A nanobody against a factor H binding protein-like target from Neisseria weixii

The starting design was a nanobody that laid its CDR loops across a face built mostly of beta strands. Its target was a factor H binding protein-like C-terminal domain-containing protein from Neisseria weixii, possibly a single domain of it. All structures and outcomes here are computed predictions, untested by experiment.

Target sequence: MSGSFQYKGVALSSNGQGVFNYHVDFAQKTGSGEITGLKEHGHITLHKAVITDKLDSTLFQGITSKPMAGIEGKATGSNLDCNPVYRLGFFGPKAEEIAGHIEVRNQDPIHKHTYTTHPIGFSGLRQ

Starting nanobody, numbered sequentially rather than by an antibody scheme: EVQLLESGGGLVQAGDSLRLSCAASGRTFSTASTGWFRQAPGKEREFVAAIFSYIGLTYYADSVKGRFTISRDNAKNTVYLQMNSLKPEDTAIYYCAATASPRLLAILEPDDVDYWGQGTQVTVSS

In CDR2, Phe52, Leu57 and Tyr59 gathered around target Leu12, while Ile55 met target His101 and Pro119. Binder Thr31 and Tyr54 lay against target Phe60 and Gln61. CDR3 rested on the strands, where binder Arg103 formed a salt bridge with target Glu97 and binder Leu104 made a backbone hydrogen bond to target Ser123. Each design was made from the running best, initially this one.

The first design put phenylalanine in place of Tyr54, arginine in place of Ile55 and threonine in place of Pro102. The modelled interaction got much weaker, with no reliable pose. Phenylalanine lacks a hydroxyl, so Tyr54's hydrogen bond to the target Gln61 backbone may have been one casualty.

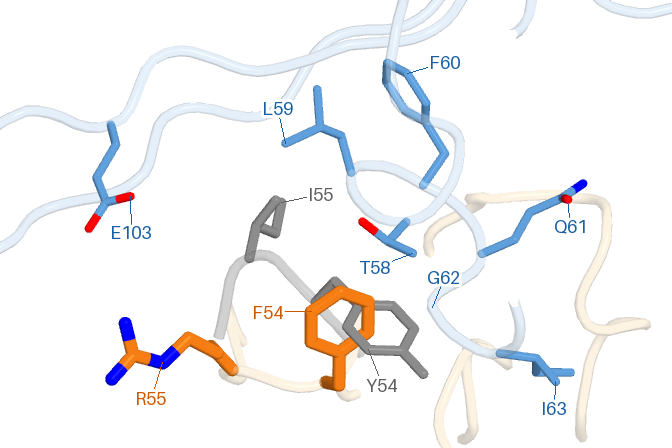
Binder Phe54 and Arg55 overlaid on the earlier pose near target Phe60 and Gln61, with old side chains gray, new ones orange and target residues blue. In every panel, a dashed line is a polar contact in that particular model; some don't hold up in repeat predictions, and the text doesn't count them.

Tyrosine in place of Ile55, asparagine in place of Arg103 and isoleucine in place of Leu105 gave a large predicted loss. The nanobody's placement became uncertain. Neutral asparagine cannot form the salt bridge with target Glu97, which may have contributed.

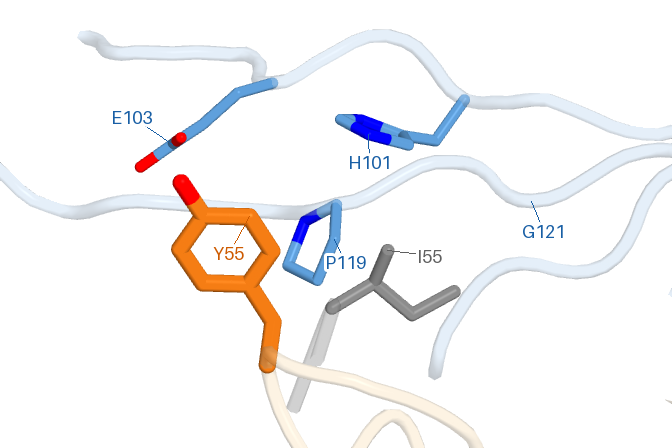
Tyrosine in place of binder Ile55, overlaid on the earlier pose near target His101 and Pro119.

A design with valine in place of Thr31, alanine in place of Leu57 and leucine in place of Pro102 was disfavored by the calculation. Its contacts could not be trusted, but alanine plausibly gave up much of Leu57's cover of target Leu12, Ser13 and Ser14.

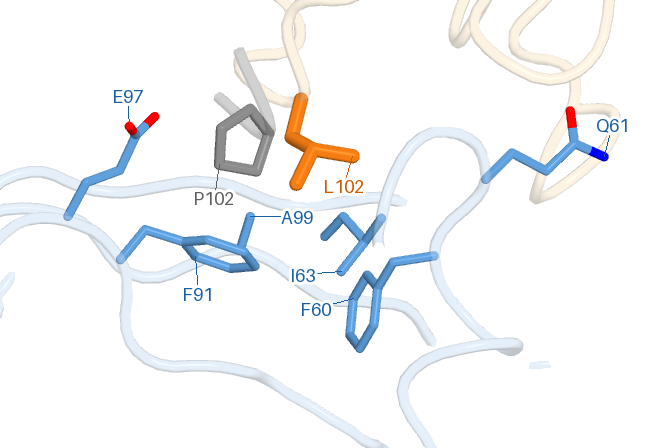
Leucine in place of binder Pro102, near target Phe91, Glu97 and Ala99.

Next came methionine in place of Ile55, isoleucine in place of Tyr59 and alanine in place of Arg103. The predicted loss was large, and no convincing pose emerged. Removing both the ring beside target Leu12 and the charge facing target Glu97 may have been too much.

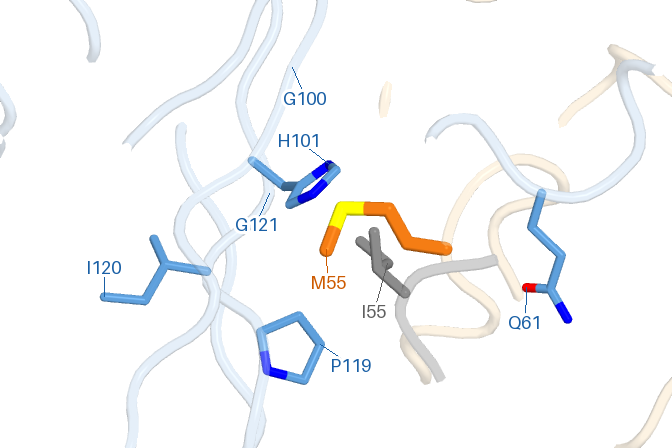
Methionine in place of binder Ile55, near target His101 and Pro119.

With phenylalanine in place of both Leu57 and Leu104, and aspartate in place of Leu105, the modelled interaction got far weaker. The pose was unreliable. Leu104 had fitted against target Gly121 and Phe122, where a bulkier ring might disturb the neighboring backbone hydrogen bond.

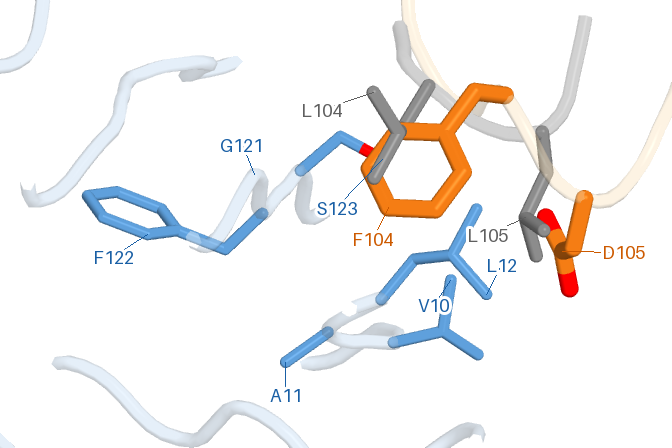
The mutations to Phe104 and Asp105 in the binder, near target Val10, Gly121 and Ser123.

Serine in place of Phe29, paired with aspartate in place of Leu105, brought a predicted gain, and both entered the running best. Phe29 had made no lasting target contact, whereas serine grazed target Gly62. Aspartate kept leucine's contact with target Val10. Elsewhere, binder Tyr59 reached target Gly16 and binder Thr31 left target Gln61. These shifts did not clearly explain the gain, but the result suggested that the phenylalanines had been the preceding design's problem.

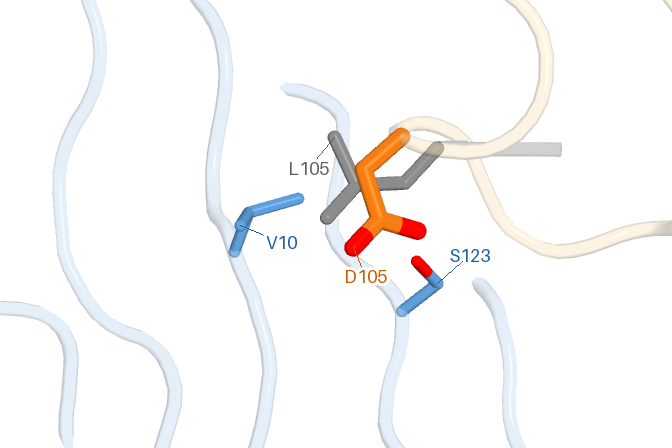
Aspartate in place of binder Leu105, near target Val10 and Ser123.

Alanine in place of Ser29, lysine in place of Tyr59 and methionine in place of Asp105 weakened the modelled interaction. Methionine still met target Val10, but alanine lost the light touch on target Gly62. Lysine only brushed target Gln17, where tyrosine had covered target Leu12 and Gly16. Binder Ile55 gained target Pro119, while binder Tyr54 and Leu108 lost their packing against target Gly62 and Leu12, respectively. Poorer burial of that hydrophobic leucine was a plausible cost.

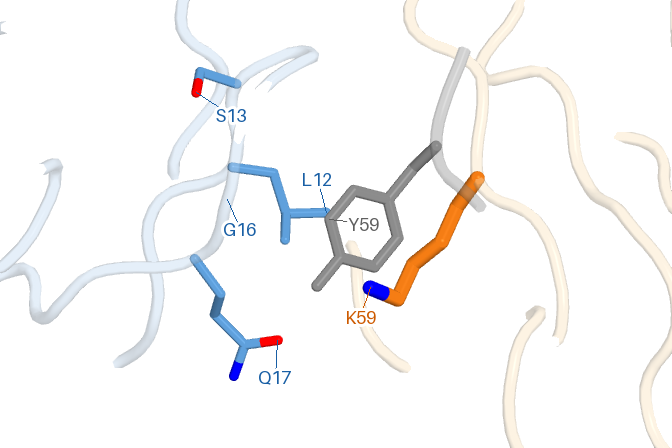
Lysine in place of binder Tyr59, near target Leu12, Gly16 and Gln17.

Threonine in place of both Phe52 and Tyr54, with phenylalanine in place of Ile55, was strongly disfavored. No dependable pose remained. The small threonines probably could not replace the rings that had rested on target Leu12 and Phe60.

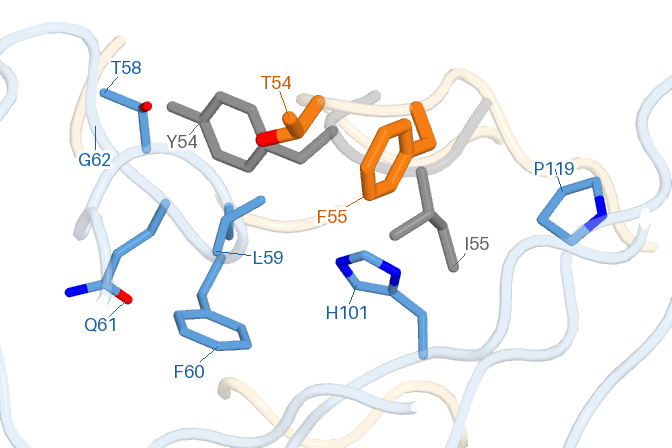
The mutations to Thr54 and Phe55 in the binder, overlaid on the earlier pose near target Phe60 and His101.

Another design combined phenylalanine in place of both Leu57 and Leu104 with isoleucine in place of Pro102. It suffered a large predicted loss and could not be placed with confidence. Both leucines had touched target Leu12 in the running best, and this second setback for the phenylalanine pair suggested that at least one ring fitted poorly.

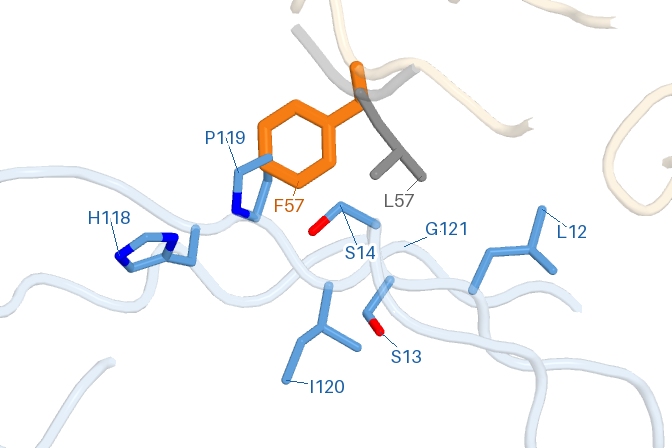
Phenylalanine in place of binder Leu57, overlaid on the earlier pose near target Leu12, Ser13 and Pro119.

Phenylalanine in place of Tyr59, threonine in place of Ser101 and glycine in place of Arg103 left the modelled interaction much weaker. Ser101 had only skimmed target Glu97, whereas Arg103 had leaned on target Glu97 and Leu125. Glycine would remove that packing and might loosen CDR3, although the new pose was too uncertain to tell.

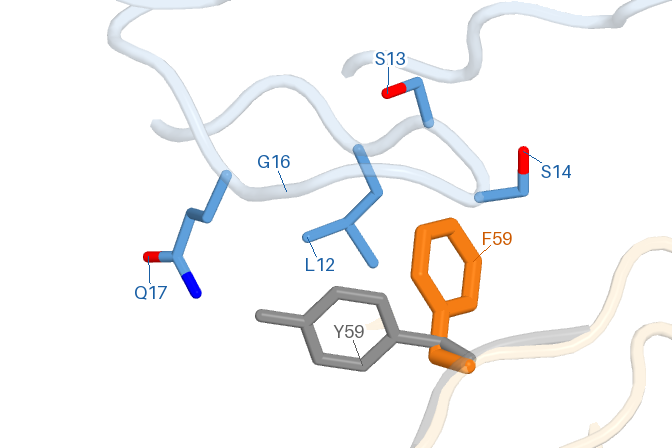
Phenylalanine in place of binder Tyr59, overlaid on the earlier pose near target Leu12 and Gly16.

Valine in place of Tyr54 came with histidine in place of both Ser101 and Leu104. The calculation strongly disfavored this design and settled on no clear pose. A polar ring may have been ill suited to Leu104's largely nonpolar site among target Leu12, Gly121 and Phe122.

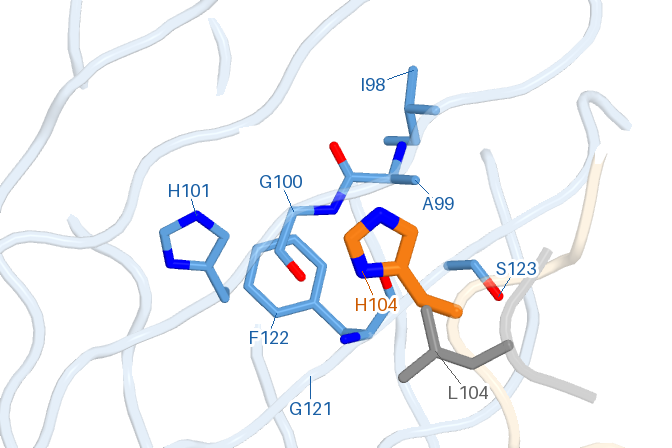
Histidine in place of binder Leu104, overlaid on the earlier pose near target Gly121, Phe122 and Ser123.

Glutamate in place of Phe52, phenylalanine in place of Tyr54 and glutamine in place of Leu104 produced a large predicted loss. The new contacts were unclear, but two hydrophobic neighbors of target Leu12 had become charged or polar, probably making them costly to bury.

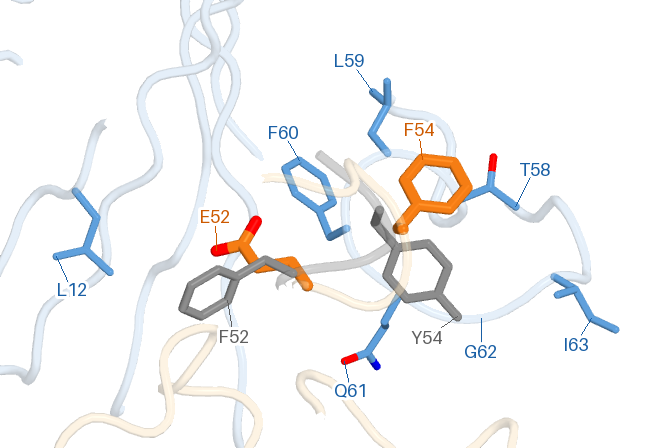
The mutations to Glu52 and Phe54 in the binder, overlaid on the earlier pose near target Leu12 and Phe60.

With glutamine in place of Tyr54, methionine in place of Leu104 and isoleucine in place of Asp105, the modelled interaction weakened sharply. The pose was doubtful. Losing the ring against target Phe60 could have mattered, as could trading branched leucine for flexible methionine over target Gly121.

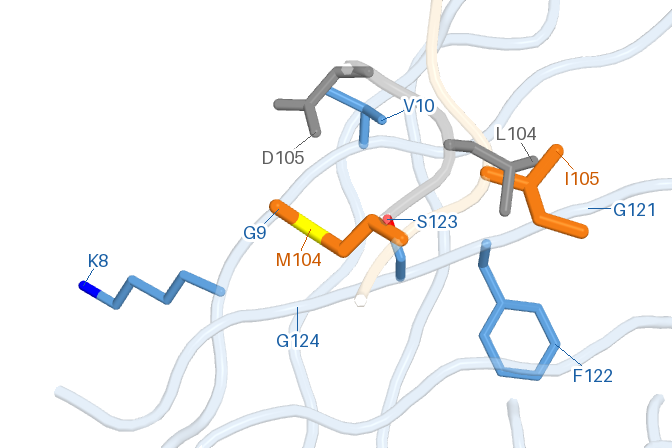
The mutations to Met104 and Ile105 in the binder, overlaid on the earlier pose near target Val10 and Gly121.

Leucine in place of Ala32, tryptophan in place of Tyr54 and isoleucine in place of Pro102 made the modelled interaction stronger, and all three joined the running best. Tryptophan kept target Phe60 and added target Gly100, giving up tyrosine's contacts with target Gln61 and Gly62, including a hydrogen bond to the latter's backbone. Isoleucine retained proline's contact with target Phe91 and extended to target Glu97 and Ala99. Binder position 32 had no consistent target contact before or after. Fuller packing against the strands was a likely explanation, though no single mutation could be credited.

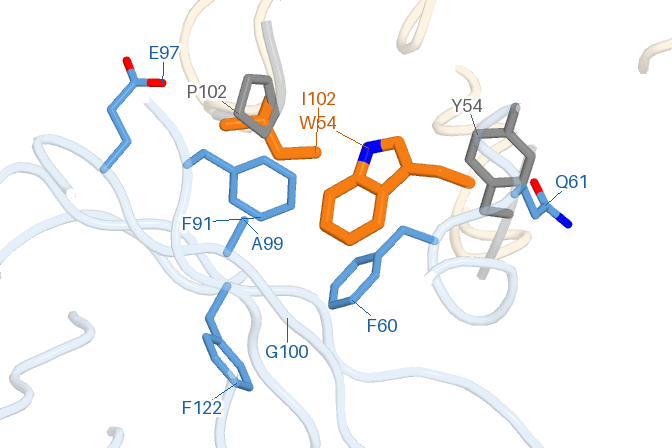
The mutations to Trp54 and Ile102 in the binder, near target Phe60, Phe91, Ala99 and Gly100.

Isoleucine in place of Leu57 and glycine in place of Tyr59 were heavily disfavored, leaving no trustworthy pose. Both original residues had pressed on target Leu12, so reshaping one side chain and deleting the other probably broke up that cluster.

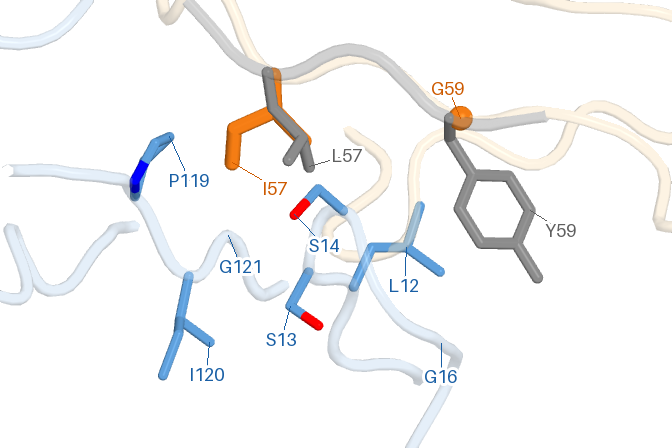
The mutations to Ile57 and Gly59 in the binder, overlaid on the earlier pose near target Leu12 and Gly16.

The best design overall carried Ser29, Leu32, Trp54, Ile102 and Asp105. It showed a large predicted gain over the start, with moderate confidence in its modelled interface.

Final sequence: EVQLLESGGGLVQAGDSLRLSCAASGRTSSTLSTGWFRQAPGKEREFVAAIFSWIGLTYYADSVKGRFTISRDNAKNTVYLQMNSLKPEDTAIYYCAATASIRLDAILEPDDVDYWGQGTQVTVSS

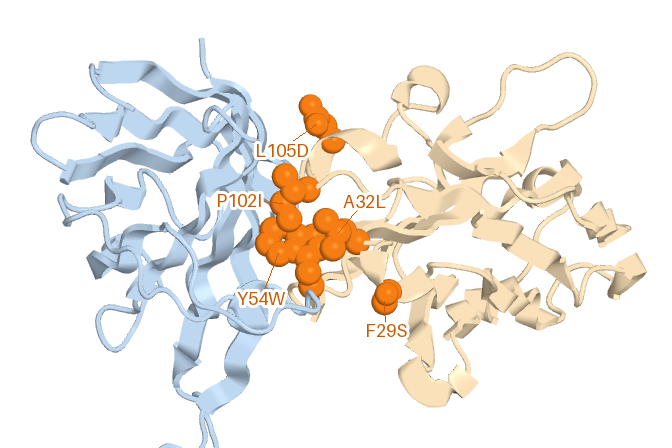
The final complex, with the target pale blue, the binder pale orange and side chains that differ from the start as orange spheres.

The predictions favored a binder that surrounded target Leu12 with hydrophobic and aromatic side chains, here Phe52, Leu57, Tyr59, Leu104 and Leu108. Binder Leu104 also supplied the backbone hydrogen bond to target Ser123, and every design that replaced it fared far worse. So did those replacing binder Ile55, beside target His101, or binder Arg103, beside target Glu97 and Leu125, although other mutations always came along.

The calculation also favored a large aromatic at binder position 54 against target Phe60, together with a branched aliphatic residue at 102 against target Phe91 and Ala99. Small or polar residues were accommodated at binder positions 29 and 105, where serine ended up against target Ile63 and aspartate against target Val10. On these predictions, the changes to avoid were shrinking, enlarging or adding polarity to the cluster around target Leu12, removing the ring at binder position 54, and shortening binder Arg103.